Binding a helix and a strand edge with a nanobody

A site that combines acidic side chains, hydrophobic patches and a strand's backbone poses a mixed chemical problem: a binder must cover the nonpolar surface while giving partners to the polar groups it takes out of water. Here that site belongs to a polyketide cyclase/dehydrase/lipid transport protein from Cellulomonas. All structures, and the direction of every change in binding, are computed predictions that no measurement has confirmed.

Target sequence: MTKPAQTRASLSVGTALPVSRVADLAAKAASSVDDPAGRIRVEARSLNAVSLSVRDHIEGNELLRFDVLIDRALGRTNSRTMITTFTVKGGVSALMPPAKRKVVAFSAYETYMDWFVSGIVGEDPAALVTLVSGE

Starting nanobody: QLQLVESGGGLVQAGGSLRLSCTASGSTYLMGWFRQGPGKEREFVASIVGSSDNIYYVDSVKGRFTISRDNAKNTLYLQMNSLKSEDTAVYYCAALPRYSSSGGLHWGKGTRVTVSS

Backbone model:
């Protein structure tokens, strides 16, 4: 229970767009992220999930992993981002209380959510959005 | 309730420029412009999202329109250059509040842009 608060950060979307289009937009958002920590790779894609990682620029080592979980019910597509694998930053951050410690490459995840939501609301302006900041 | 007030619309000749403004009554996570032309559905134009001001444009306006935001003033701008007749529309400001729990886009009343030949 003493995970960093940042691991609770998530974007949830309810939309009329079909599952395949939401998955396409989730994948497209990855290529839009330009972050000093690394680049985002789509690791796997299924009917109900897009799995992604932040990979460092030098050797491509995985810094952070997250999913976009997607389902369809009652004519509405729902999606939710969720961090699945993370590393806590070292140095002064590691000395903080557990909830205040920082996640490596978290800014790339935030930027990803920004691009993903922008894609969704651009195609479905009636989409419903819930953003949890993790702080 | 987040309130959005647009201004800056008007009549302009093709090739001309206009600058639209939208002031929000509170802090926003996402702000953007949509437009609705005669006989058409409302379409996305451009958005700014998040603390890093990540910008997205529809292809038809890239290179001609520039979106920007002054977060201290809660004000969104759209600089529209090289205007074409197909840009004629009511332009709507849209936003997601920064501190809302959940919900959809909030909308302004719109400002009309007419591009004449």
């Amino acid at each position: 229970m003493t995970k960093p608060a940042q691991t609770r950060a998530s974007l949830s979307v309810g939309t009329a767009l079909p599952v395949s289009r939401v998955a396409d937009l989730a994948a497209k958002a990855a290529s839009s992220v330009d972050d000093p920590a690394g680049r985002i790779r789509v690791e796997a894609r299924s009917l109900n999930a897009v799995s992604l990682s932040v990979r460092d620029h030098i050797e491509g080592n995985e810094l952070l992993r997250f999913d976009v979980l997607i389902d369809r019910a009652l004519g509405r597509t729902n999606s939710r981002t969720m961090i699945t694998t993370f590393t806590v930053k070292g140095g002064v951050s590691a000395l903080m209380p557990p909830a205040k410690r920082k996640v490596v490459a978290f800014s790339a995840y935030e930027t990803y959510m920004d691009w993903f939501v922008s894609g969704i609301v651009g195609e479905d302006p009636a989409a419903l959005v819930t953003l949890v900041s993790g702080e | 309730q987040l309130q959005l007030v647009e201004s800056g619309g008007g009549l302009v000749q093709a090739g001309g420029s206009l600058r639209l403004s939208c002031t929000a009554s509170g802090s926003t996570y996402l702000m953007g412009w949509f437009r609705q032309g005669p006989g058409k559905e409302r379409e996305f134009v451009a958005s700014i999202v998040g603390s890093s001001d990540n910008i997205y444009y529809v292809d038809s306006v890239k290179g001609r329109f520039t979106i920007s935001r002054d977060n201290a003033k809660n004000t969104l701008y759209l600089q529209m250059n090289s205007l074409k007749s197909e840009d004629t529309a009511v332009y709507y400001c849209a936003a997601l509040p920064r501190y809302s729990s959940s919900g959809g886009l909030h909308w302004g009343k719109g400002t009309r842009v007419t591009v004449s030949s």

Numbering runs sequentially along each chain and follows no antibody scheme. At the start, binder Y29, F44, V49, N54 and Y56 face a target helix, while F34, L105 and W107 gather around target P125 in the following loop. Binder L96, S102 and G103, in CDR3, meet the strand beyond. Each design is made from and compared with the baseline, the best design so far.

1. Y29->M replaces a CDR1 tyrosine that hydrogen-bonds to target D114 and rests against D114, V117 and L131. The design is a far poorer predicted binder, with no reliable placement on the target. Methionine is hydrophobic but lacks the ring and hydroxyl, either of which may matter.

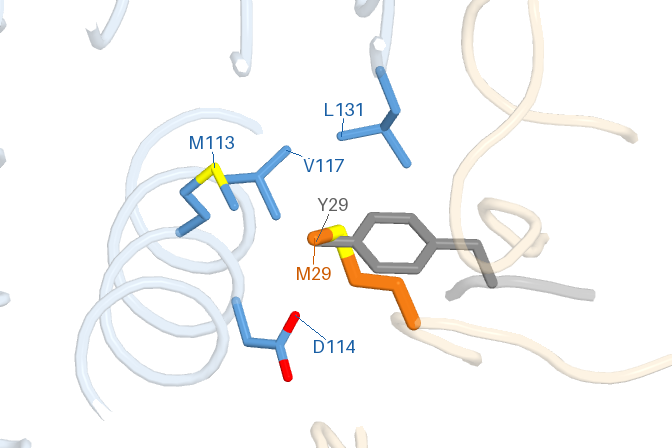
Y29->M near target M113, D114, V117 and L131, with the old side chain gray, the new one orange and target residues blue. Dashes in these pictures mark polar contacts in a single prediction; the discussion ignores those that don't recur across predictions.

2. Y29->V puts a short, branched side chain at the same position between the target's helix and strand. The modelled interaction gets much weaker, and the binding geometry is uncertain. Valine probably cannot span this gap, and its side chain offers target D114 no hydrogen bond.

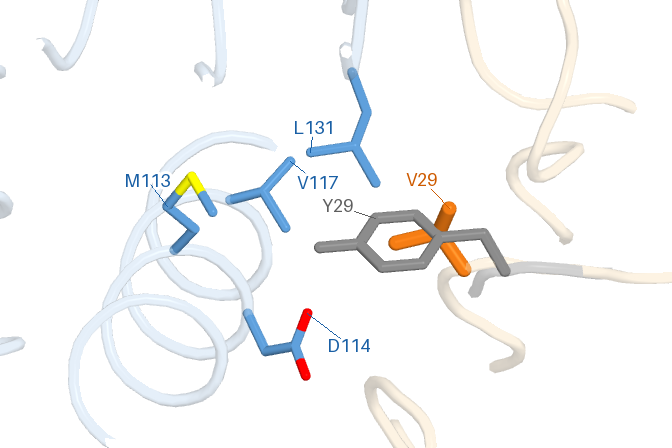
Y29->V beside target M113, D114, V117 and L131.

3. G50->K/S51->G/L105->I changes two CDR2 residues that graze target D114 and a CDR3 leucine that lies against target P125. The combination is computed to be strongly unfavorable. No dependable complex emerges, so the contacts cannot show which change is responsible.

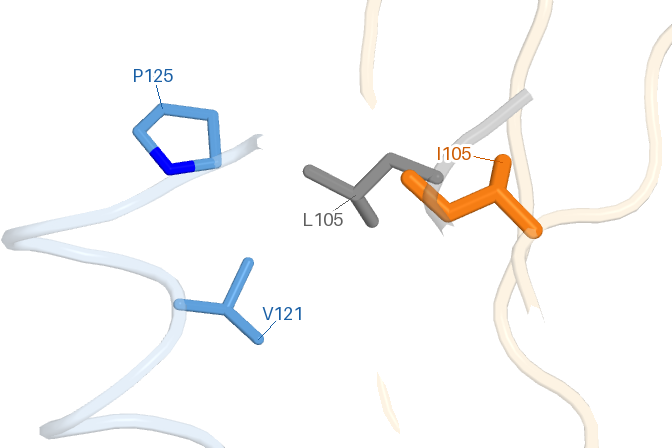
L105->I with target V121 and P125.

4. S51->Y/L105->V enlarges the serine at the fringe of target D114 and shortens the leucine on target P125. Predicted binding falls sharply, leaving no trustworthy arrangement. The tyrosine may crowd the interface, or valine may cover the proline less well.

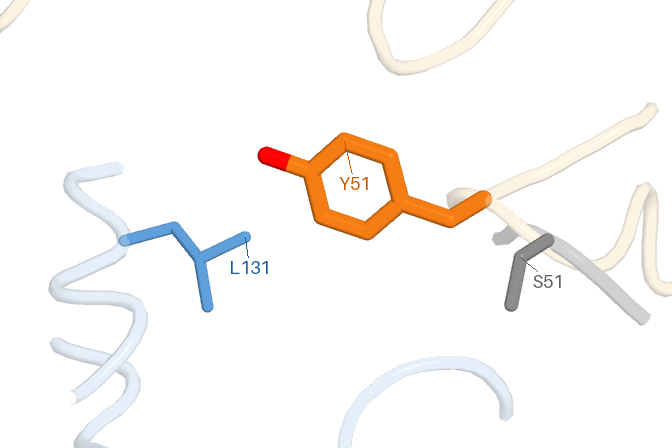
S51->Y with target L131.

5. G104->R adds a long, charged side chain to CDR3, where glycine only brushes target A127 and L128. This is a better predicted binder and becomes the baseline. The arginine hydrogen-bonds to the backbone of target A126 and lies along L128, plausibly using both its polar tip and its aliphatic stem. Binder S102 also gains a hydrogen bond to target T130, while Y56 loses its packing against target S118.

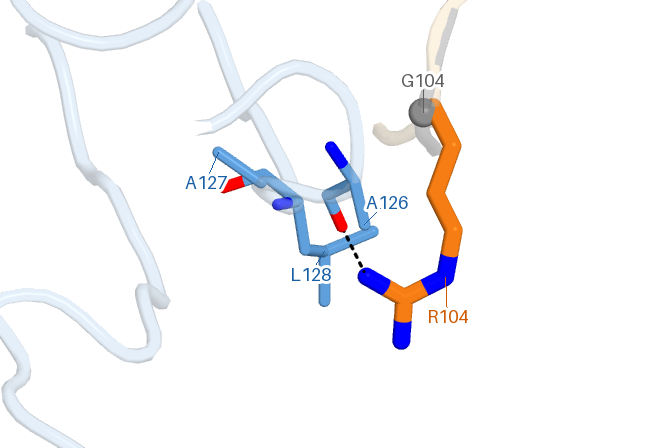
G104->R alongside target A126, A127 and L128.

6. R104->K/L105->I makes conservative changes to the arginine on target A126 and L128 and the leucine on P125. The modelled interaction becomes far weaker. Lysine only skims L128, isoleucine shifts to target V121, and binder S102 loses its contacts with target T130. Binder L30 and F34 also settle against V121. Positive charge alone may not substitute for arginine, although the isoleucine could also be responsible.

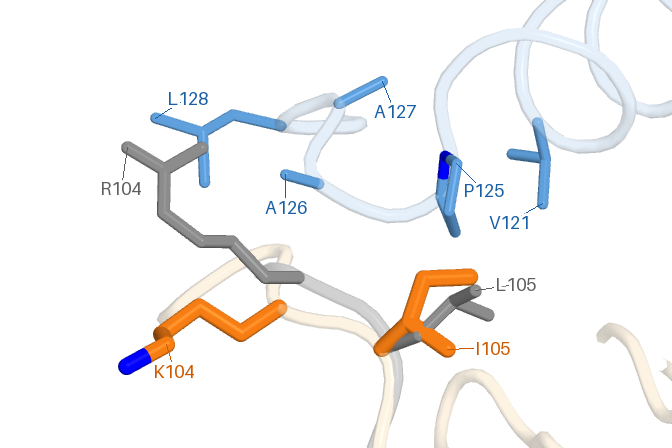
R104->K/L105->I with target V121 and P125 through L128.

7. L30->R/S52->R replaces a leucine in light contact with target V117, S118 and V121, and a CDR2 serine with no lasting partner. The pair is computed to be highly unfavorable, and the nanobody cannot be placed with confidence. A bulky charge at position 30 probably suits this largely nonpolar patch poorly.

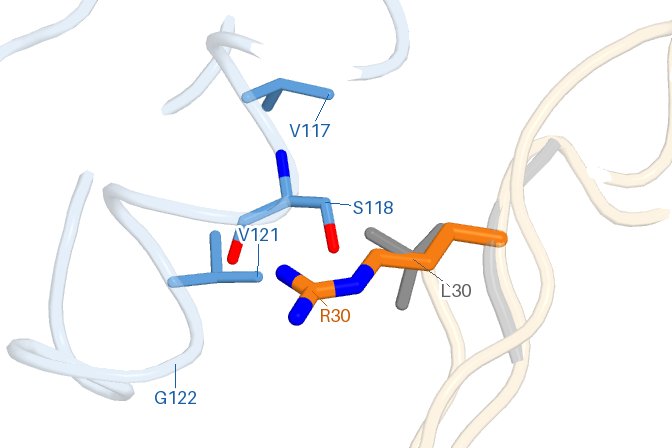
L30->R laid onto the earlier design's pose, near target V117, S118, V121 and G122.

8. S52->I/S102->V/G103->D alters the unengaged CDR2 serine, the serine hydrogen-bonded to target T130, and the glycine whose backbone pairs with target V129. The result is a poorer predicted binder. The backbone pairing survives and isoleucine just reaches target T111, but valine sits against L128 and T130 without the hydrogen bond. That loss, or the cost of desolvating aspartate, may contribute.

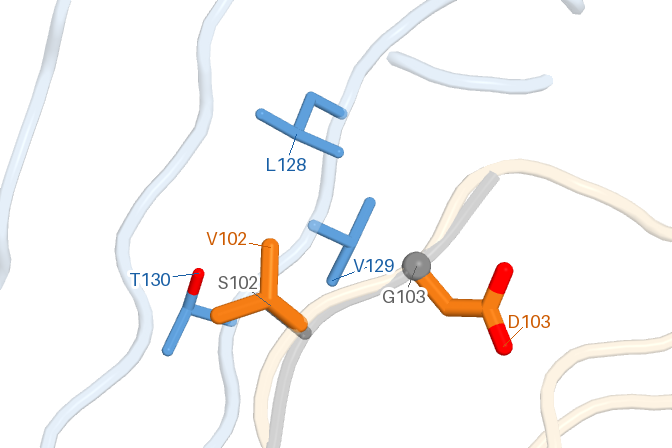
S102->V/G103->D opposite target L128, V129 and T130.

9. S52->T/L96->Y/R104->G changes the same free serine, enlarges the leucine on target V129, and removes the arginine contacting target A126 and L128. Modelled binding is much weaker, with no credible docking geometry. Losing the arginine is a likely cause, and tyrosine may also be too large for its space.

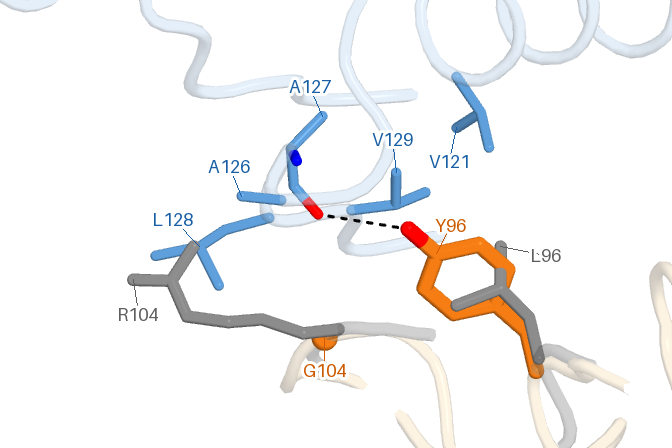
L96->Y/R104->G with target V121 and A126 through V129.

10. S100->A/G103->A replaces a CDR3 serine that grazes target L131 and the glycine paired with target V129. The design is computed to be favorable, and both changes join the baseline. A103 keeps the backbone hydrogen bond, A100 has no steady partner, and binder S102 loses its packing against target T130. These contacts do not explain the gain, though alanine might help by restricting the loop's flexibility.

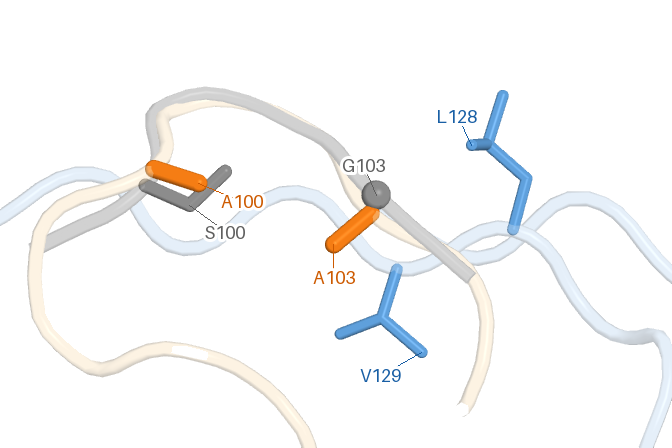
S100->A/G103->A with target L128 and V129.

11. S102->F puts an aromatic ring where serine now touches target L128 and hydrogen-bonds to T130. Predicted binding is essentially unchanged, so the baseline keeps serine. Phenylalanine still meets L128, its backbone hydrogen-bonds to target V129 and T130, and binder A100 pairs with the backbone of target L131. The added backbone bonding may offset the missing hydroxyl.

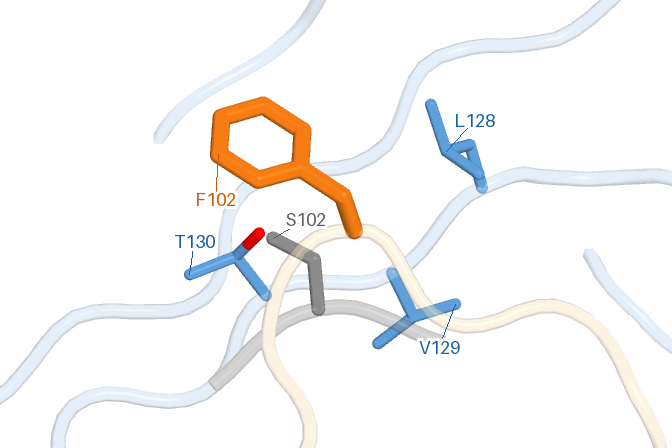
S102->F beside target L128, V129 and T130.

12. R104->G removes only the arginine, which bonds to the target A126 backbone and covers A126 and L128, but also lies near the like charge of target R76. The modelled interaction gets far weaker. Glycine scarcely reaches A127 and L128, and binder S102 loses its hydrogen bond to target T130. The arginine's contacts appear to outweigh any repulsion.

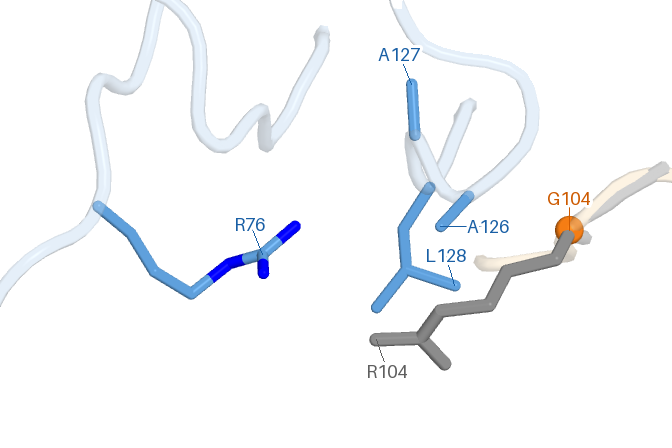
R104->G with target R76, A126, A127 and L128.

13. Y29->Q substitutes a flexible amide for the tyrosine that bonds to target D114 and rests on V117 and L131. This is a much poorer predicted binder. Glutamine makes only glancing contact with all three, and binder N54 loses its own bond to D114, although N54 and L30 gain packing on target W115 and S118, respectively. Taken with methionine and valine, this suggests that the position needs a broad ring and a hydrogen-bond donor together.

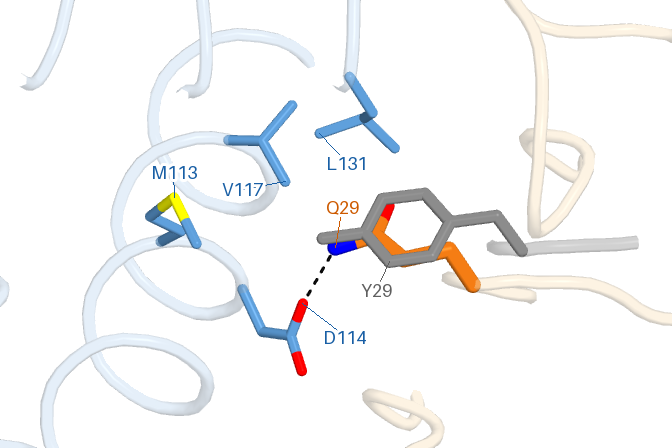
Y29->Q near target M113, D114, V117 and L131.

14. S51->K/S52->R/S101->N changes two CDR2 serines that have no steady target contact and a CDR3 serine that skims target V129, T130 and L131. The modelled interaction gets stronger, and all three changes carry forward. K51 and R52 both form salt bridges with target E110, and R52 also leans on target S107, while N101 remains peripheral. Charge pairing with the acidic helix is the likeliest explanation, though no change is tested alone.

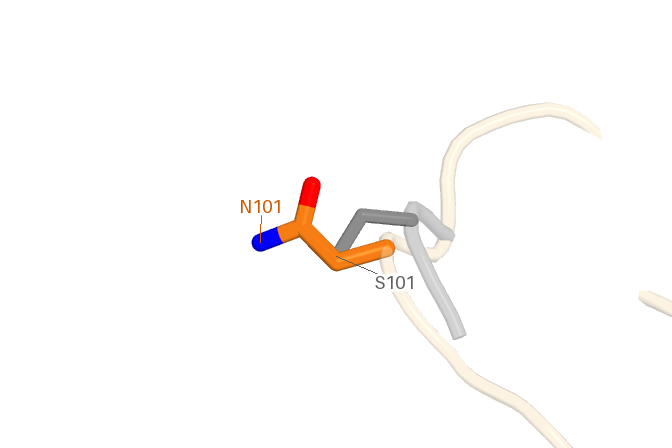
S101->N, with no target residue close enough to be drawn.

15. L30->R/G50->R/N54->S replaces the leucine near target V117, S118 and V121, the glycine grazing target D114, and the asparagine hydrogen-bonded to D114. The set is computed to be very unfavorable and yields no convincing complex. The arginines may lack room, and serine may be too short to reach D114. Added positive charge seems to help only where it fits.

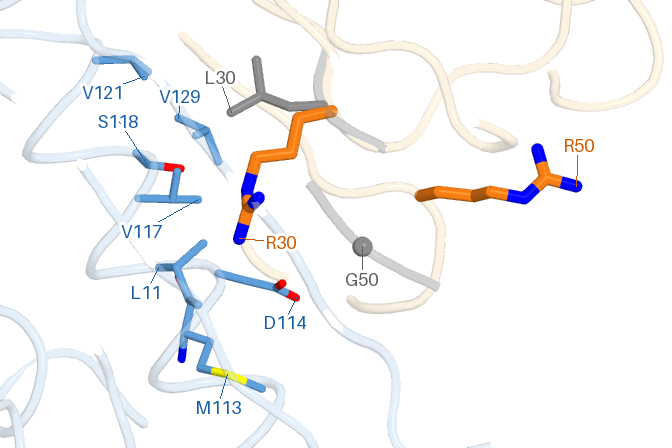
L30->R/G50->R laid onto the earlier design's pose, with target residues including D114, V117, S118 and V121.

16. L30->A/S102->E/L105->I trims the leucine facing the target helix, puts an acid in place of the serine on target L128 and T130, and reshapes the leucine on target P125. Predicted binding is far poorer, and the nanobody's placement is unresolved. Every design that alters L105 fares badly, hinting that its shape matters, but each carries other changes too.

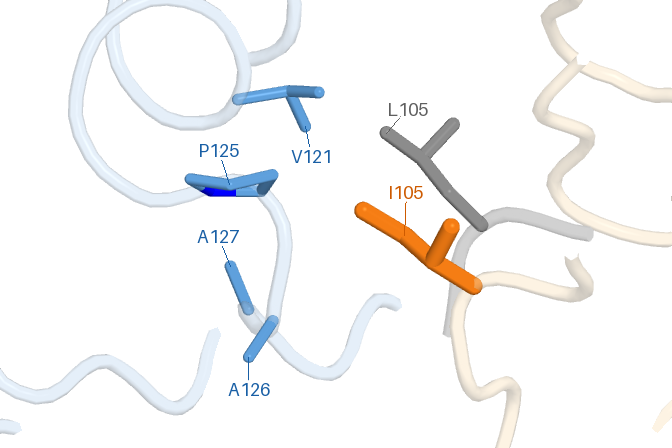
L105->I with target V121, P125, A126 and A127.

The best design overall is design 14, a far better predicted binder than the start, with a confidently modelled interface. It carries S51->K/S52->R/S100->A/S101->N/G103->A/G104->R.

Final sequence: QLQLVESGGGLVQAGGSLRLSCTASGSTYLMGWFRQGPGKEREFVASIVGKRDNIYYVDSVKGRFTISRDNAKNTLYLQMNSLKSEDTAVYYCAALPRYANSARLHWGKGTRVTVSS

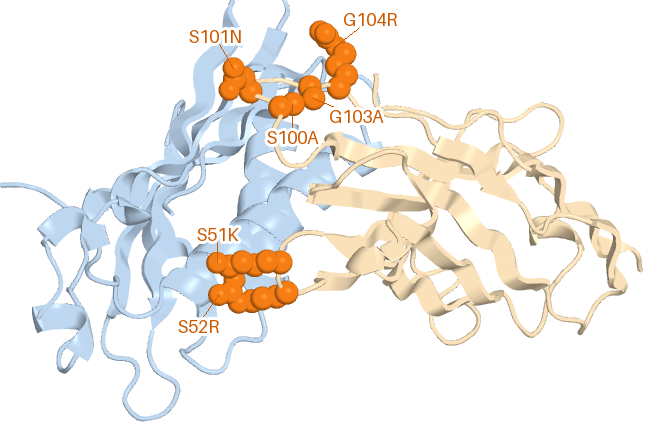
The final complex, with the target pale blue, the binder pale orange and side chains that differ from the start as orange spheres.

Along the target helix, the predictions favor tyrosine at binder position 29, joining target D114 to the nonpolar V117 and L131, with binder N54 also bonding to D114. They favor a design with basic side chains at 51 and 52, within reach of target E110. Around target P125, the preferred designs retain the hydrophobic binder residues F34, L105 and W107.

Along the target's loop and strand, the predictions favor arginine at binder position 104, against target A126 and L128, and a small residue at 103 whose backbone pairs with target V129. Position 102 accepts serine or phenylalanine. They argue most directly against replacing Y29 or removing R104. More tentatively, since these changes come only in combinations, they discourage altering L30 or L105, adding bulk at 50 or 96, and placing acids at 102 or 103.